# Nanobody substitutions against a TOBE domain-containing protein

The target is a TOBE domain-containing protein from Hyphomicrobiales: MGEANFLPAKVSRTAGDEAEVETALGRAVLPAAAFVSGSPVDGQAVTLCIRPEHFRSAQADEPTVSLGRGRITGSAFFGTHHRCHVAADGMVLTAHLPQTETPDVGAELDLRLTADSIVVLQDGAGV

The starting nanobody, numbered sequentially along its chain, is: EVQLVESGGGLVQPGGSLRLSCAASGRVSSIRQLGWFRQAPGQEREFVALILWYEDITDYSDSAKGRFTISRDNAKNTVYLQMNSLKPEDTGVYFCAAYSVGDRIELYWGQGTQVTVSS

Backbone model:
Amino acid sequence: MGEANFLPAKVSRTAGDEAEVETALGRAVLPAAAFVSGSPVDGQAVTLCIRPEHFRSAQADEPTVSLGRGRITGSAFFGTHHRCHVAADGMVLTAHLPQTETPDVGAELDLRLTADSIVVLQDGAGV
Amino acid sequence: EVQLVESGGGLVQPGGSLRLSCAASGRVSSIRQLGWFRQAPGQEREFVALILWYEDITDYSDSAKGRFTISRDNAKNTVYLQMNSLKPEDTGVYFCAAYSVGDRIELYWGQGTQVTVSS
Repeated sequence: MGEANFLPAKVSRTAGDEAEVETALGRAVLPAAAFVSGSPVDGQAVTLCIRPEHFRSAQADEPTVSLGRGRITGSAFFGTHHRCHVAADGMVLTAHLPQTETPDVGAELDLRLTADSIVVLQDGAGV
Repeated sequence: EVQLVESGGGLVQPGGSLRLSCAASGRVSSIRQLGWFRQAPGQEREFVALILWYEDITDYSDSAKGRFTISRDNAKNTVYLQMNSLKPEDTGVYFCAAYSVGDRIELYWGQGTQVTVSS
């Protein structure tokens, strides 16, 4: 079963085929196609679904956005990757780091993703 | 404003069970996600479990998986944490937290309820 992070957010702006979302950690511009139930709605409460394997370094060869910074609070090696717990603004996120890295508990991590790797859930009350 | 009140803590022997409750009041219509965190003396607050308020989605820390179950009752604005097979290392203050999405995204904390696992 695949892992996911669920990050509360609000649509802060819609424009063309993009939408800006605000989380407690910052703002990010996402393609409208990331919204799986329909078009983005300005002001709508949404949930960002983020898979741990989609986190990227700042040196990635593709454009990324930062959700903010977190601190590594735990790490376990799973052979193909390190499964890390990252504390960020009262939340705990799971991130997979490559087996070639050595994640240190207490170190900060920039929580970066490609914008197209984020899925936006619009289900529920939609406040 | 959202207020969160935890209850159900206490002293229990290893292997025992407790059920924690978190009752939300105030502007509860903006709550999107609730969770449980715990803090042992001298330690940072650590994640235990979360539940989405309008989805059937939950998540657990590694230490909680298989032993703890988070659930909710939306009619009562209440979230529960059923804790089974308790161990001394589960001792701490258990806090309820809520993410609210209104004009801005806000995180609210309760005052906590003490759980002590000791013979």

All structures and binding effects here are computed from predicted interfaces, not measured.

## R32Q + Y54N

R32Q + Y54N gives a poorer predicted binder than the start, which remains the working design. Originally, R32 in CDR1 rests on target A45, and Y54 in CDR2 on target G124 and A125. The mutant cannot be placed confidently, so we cannot say what replaces those contacts.

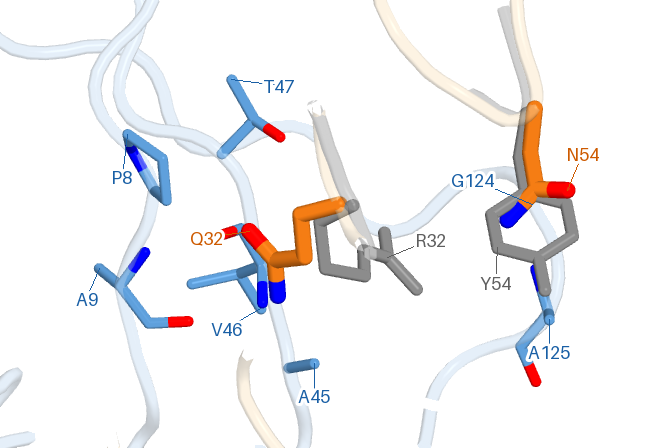
R32Q + Y54N overlaid on the earlier pose near target A45, G124 and A125, with old side chains gray, new ones orange and target residues blue. Throughout, dashed lines are the polar contacts of just the one model drawn; the discussion ignores those that don't recur across predictions.

## R32Q + E55H + D56P

R32Q + E55H + D56P is a far better predicted binder and becomes the working design. In CDR2, E55 sat beside target D123, acid against acid. H55 instead hydrogen-bonds to target D123 and the Q122 backbone, and packs against L121. Q32 leaves target A45 for P8, bonding to D123 and the V46 backbone. Position 56 makes no lasting contact either way. Relieving charge repulsion plausibly helps, though the three substitutions share the credit.

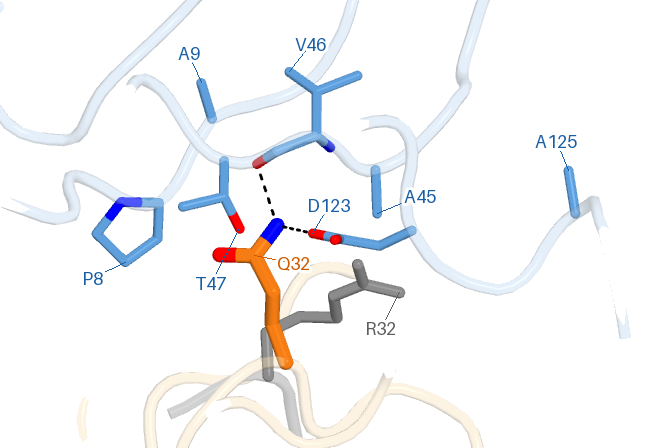
R32Q with target P8, A45, V46 and D123.

## Y54T + D103A

With Y54T + D103A we get a poorer predicted binder. Y54 spanned target D123, G124 and V127; the smaller threonine reaches only D123, adding a hydrogen bond. Position 103, in CDR3, grazes target K10 either way. The contacts don't settle which substitution is responsible.

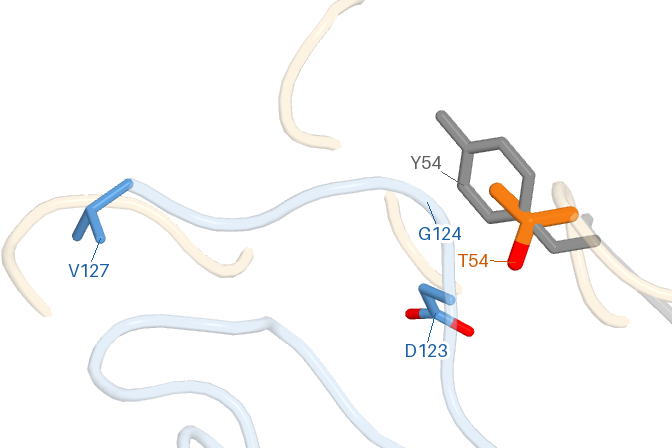
Y54T with target D123, G124 and V127.

## Q33V + Y54D + L107I

Q33V + Y54D + L107I yields a far poorer predicted binder, with no reliable pose. In CDR1, Q33 hydrogen-bonded to the backbone of target F6, which valine's side chain cannot do. D54 may bring repulsion from target D123, while I107 reshapes a CDR3 side chain that lay on target G90.

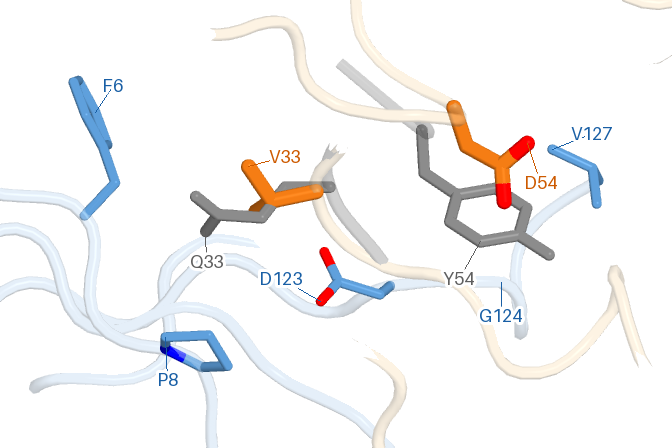
Q33V and Y54D overlaid on the earlier pose near target F6, P8 and D123.

## Y54N + I105L

Y54N + I105L is a far poorer predicted binder. N54 retains only target D123 from the tyrosine's contacts. In CDR3, L105 keeps the isoleucine's packing on target P8 and T23 but loses A9. These modest losses hardly explain so large a drop.

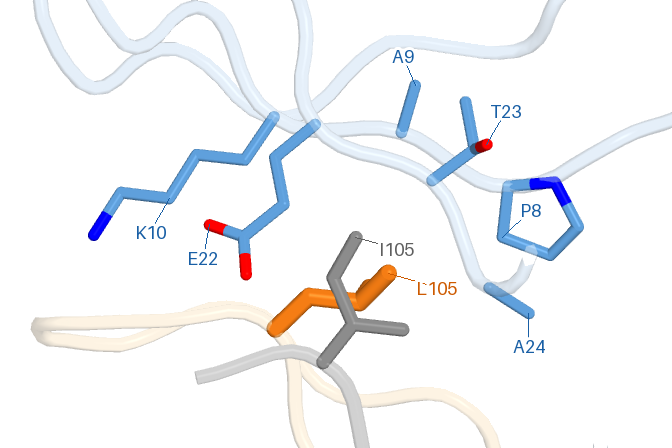
I105L with target P8, A9 and T23.

## Y54L + I105W

Y54L + I105W also makes a far poorer predicted binder, and its placement is uncertain. Leucine removes the ring that lay along target D123, G124 and V127. Tryptophan may be too bulky for the spot I105 occupied against target P8, A9 and T23.

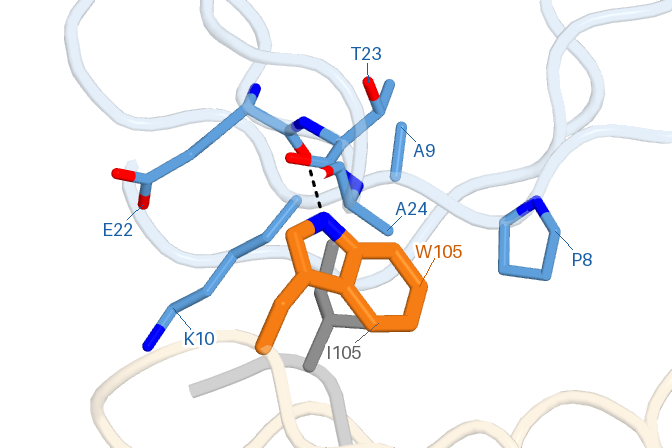
I105W with target P8, A9 and T23.

## H55Y + D103V

The H55Y + D103V mutant is a poorer predicted binder. Y55 preserves the packing on target L121 and the bond to the Q122 backbone, but loses histidine's bond to D123, a possible cost. V103 gains a backbone hydrogen bond to target K10, an interaction that needs no acidic side chain.

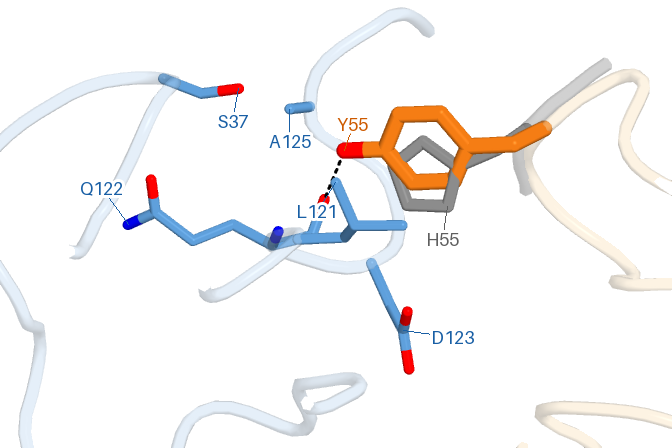
H55Y with target L121, Q122 and D123.

## Y54N + H55F + I105V

Combining Y54N + H55F + I105V produces a far poorer predicted binder. N54 bonds to target D123, and V105 adds target A24 to the isoleucine's contacts. F55 packs along target L121 to D123, but histidine's hydrogen bonds are gone. A purely hydrophobic ring may suit this partly polar stretch less well.

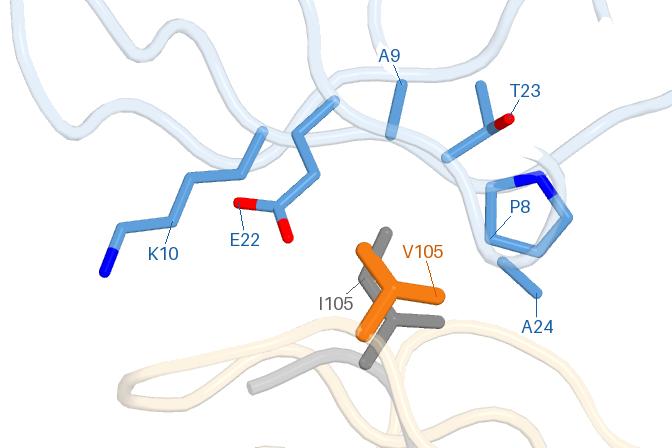
I105V with target P8, A9, T23 and A24.

## Y54N + P56D + E106D

Y54N + P56D + E106D comes out a poorer predicted binder. N54 again touches only target D123, and binder positions 56 and 106 have no lasting contacts before or after. Restoring an acid in CDR2 or losing proline's rigidity could matter indirectly.

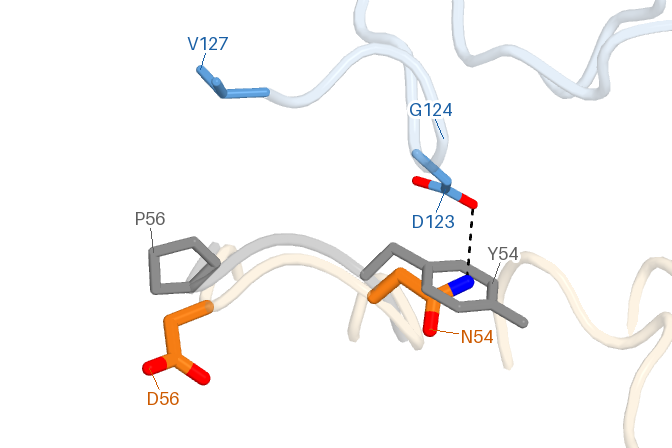
Y54N and P56D with target D123, G124 and V127.

## I31L + Y54N + I105L

I31L + Y54N + I105L is a better predicted binder and takes over as the working design. N54 trades the tyrosine's wider packing for a hydrogen bond to target D123, and L105 swaps target A9 for A24. The binder's framework F37 now meets target G90 and M91.

Notice that Y54N + I105L alone fared much worse. The difference is I31L in CDR1, yet neither residue there holds a steady contact. It may act through loop shape, but the contacts don't explain it.

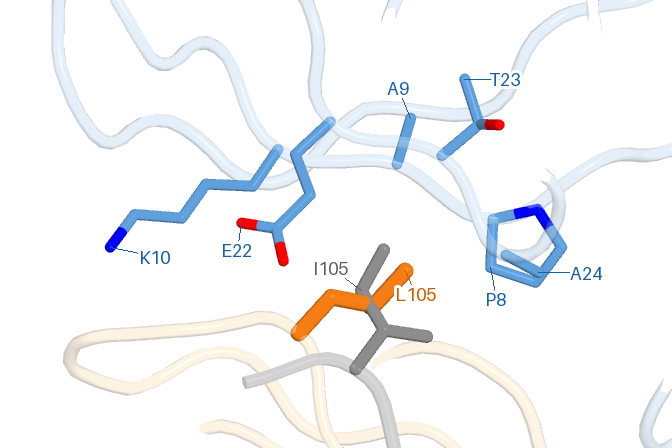
I105L with target P8, T23 and A24.

## Q32V + V101A

Q32V + V101A gives a better predicted binder, our new working design. V32 gives up target A45 and glutamine's bonds to the A9 and V46 backbones, keeping P8. In CDR3, A101 touches target K10 and A45 just as valine did. Meanwhile, binder L105 gains target A9 and a backbone bond to E22, and binder Y99 regains target M91. Smaller side chains may let CDR3 settle closer.

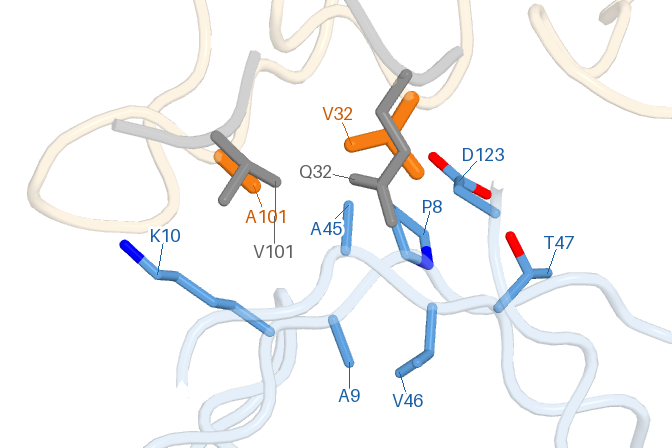
Q32V and V101A with target P8, K10, A45 and V46.

## L52F + I57R + G102S

L52F + I57R + G102S is a far poorer predicted binder, lacking a dependable pose. In CDR2, L52 and I57 both packed on target F6; the substitutions add bulk and charge at that hydrophobic contact. Serine could also constrain the CDR3 backbone where G102 bonded to target K10.

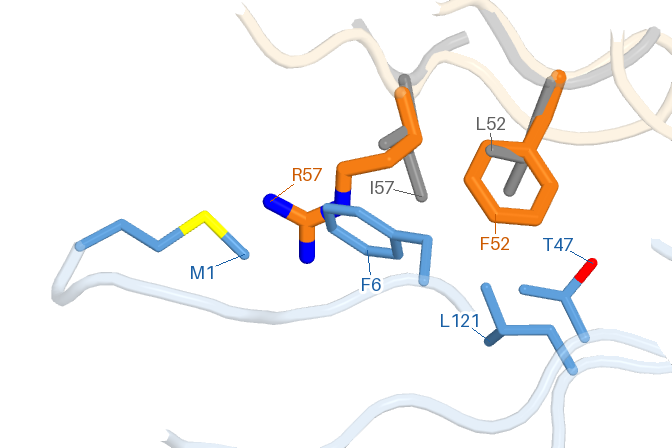
L52F and I57R overlaid on the earlier pose near target F6 and T47.

## V32F + N54G + R104S

V32F + N54G + R104S leaves us a far poorer predicted binder. F32 reaches beyond target P8 to A45 and D123, but G54 loses the D123 bond and only brushes G124. In CDR3, S104 grazes target K10, where arginine grazed E22 too. Binder L52 loses target F6, and binder L105 its bond to target E22, suggesting a disturbed fit.

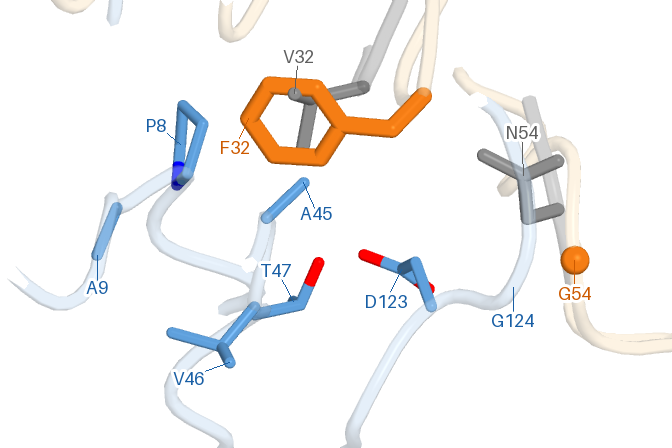
V32F and N54G with target P8, A45, D123 and G124.

## D103F + R104P + L105N

A far poorer predicted binder results from D103F + R104P + L105N, and no trustworthy pose emerges. This CDR3 segment made backbone bonds to target K10 and E22, with only light contact from R104. Proline may distort it, and polar asparagine seems a weak replacement for leucine against target P8, A9 and A24.

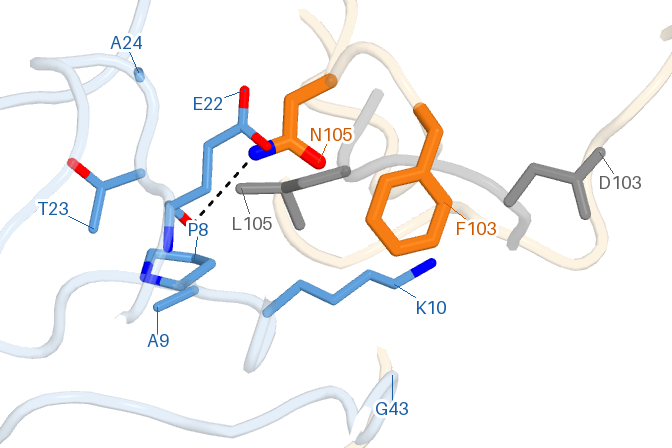
D103F and L105N with target P8, A9, K10 and E22.

## V32N + H55T

V32N + H55T is a far poorer predicted binder, even though N32 keeps target P8 and adds a bond to the V46 backbone. T55 leaves target L121, where histidine packed, for G124 and A125. Threonine may be too short to hold that hydrophobic contact.

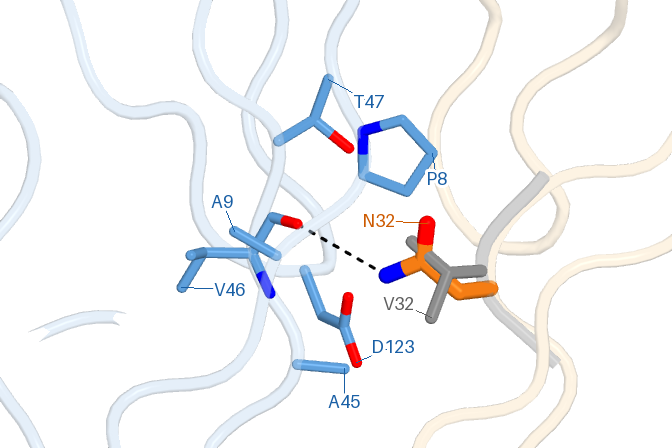
V32N with target P8 and V46.

## Y99F + L105Y

Y99F + L105Y makes a far poorer predicted binder that cannot be positioned with confidence. In CDR3, Y99 packed on target P8, A24 and M91 and bonded to the D89 backbone; phenylalanine lacks the hydroxyl that presumably made this bond. Tyrosine at 105, like tryptophan, may crowd the site between target P8 and T23.

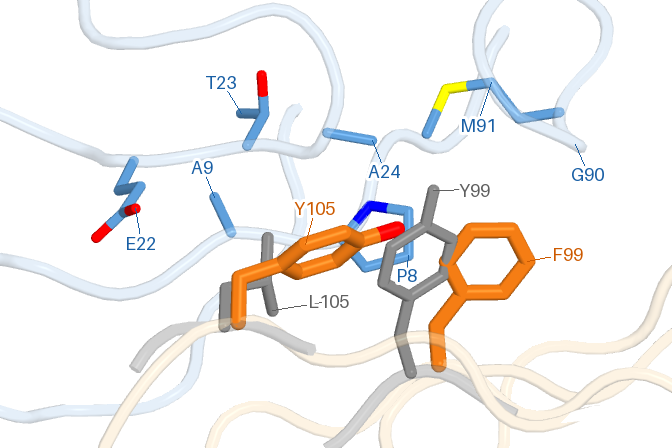
Y99F and L105Y with target P8, T23, A24 and M91.

## L52F + N54I + D103P

L52F + N54I + D103P is a far poorer predicted binder. F52 adds target L7 and P8 to leucine's contacts, and P103 keeps the backbone bond to target K10. However, I54 cannot bond to target D123, binder Q33 loses its bond to target F6, and binder H55 loses target L121. The larger ring may displace its neighbours.

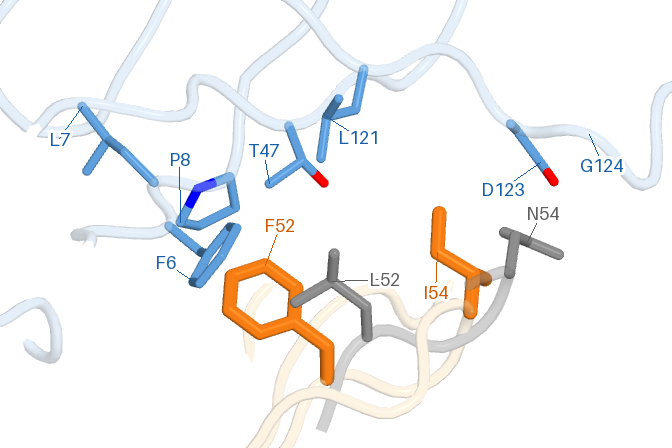
L52F and N54I with target F6, L7, P8 and D123.

## What this target wants

The best design carries I31L + R32V + Y54N + E55H + D56P + V101A + I105L. It is a far better predicted binder than the start, with a confidently modelled interface.

Its sequence is: EVQLVESGGGLVQPGGSLRLSCAASGRVSSLVQLGWFRQAPGQEREFVALILWNHPITDYSDSAKGRFTISRDNAKNTVYLQMNSLKPEDTGVYFCAAYSAGDRLELYWGQGTQVTVSS

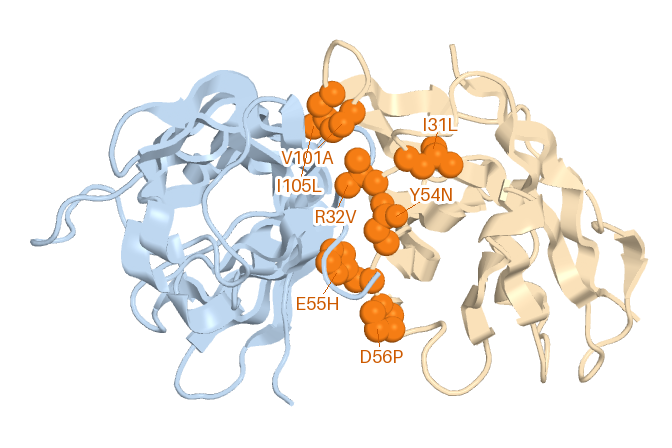
The final complex, with the target pale blue, the binder pale orange and side chains differing from the start as orange spheres.

The predictions favor compact hydrophobic side chains around target F6 and P8: binder V32, L52, I57 and L105, with a small A101 nearby. They also favor keeping binder Q33 and Y99, which bond to target backbone, and the CDR3 backbone bonds to target K10 and E22. Binder L31 helps in this setting without a steady contact.

Near target D123, the preferred pair is binder N54 for a hydrogen bond and H55 for packing on target L121. The binder's framework completes the interface: F37, F47 and W109 pack on target G90 or V92, while E44 and D62 form salt bridges with target R71 and R83.

The predictions argue against acids facing target D123, aromatic bulk at binder 32, 52 or 105, and replacing H55. Since these substitutions came in combinations, treat each preference as an inference.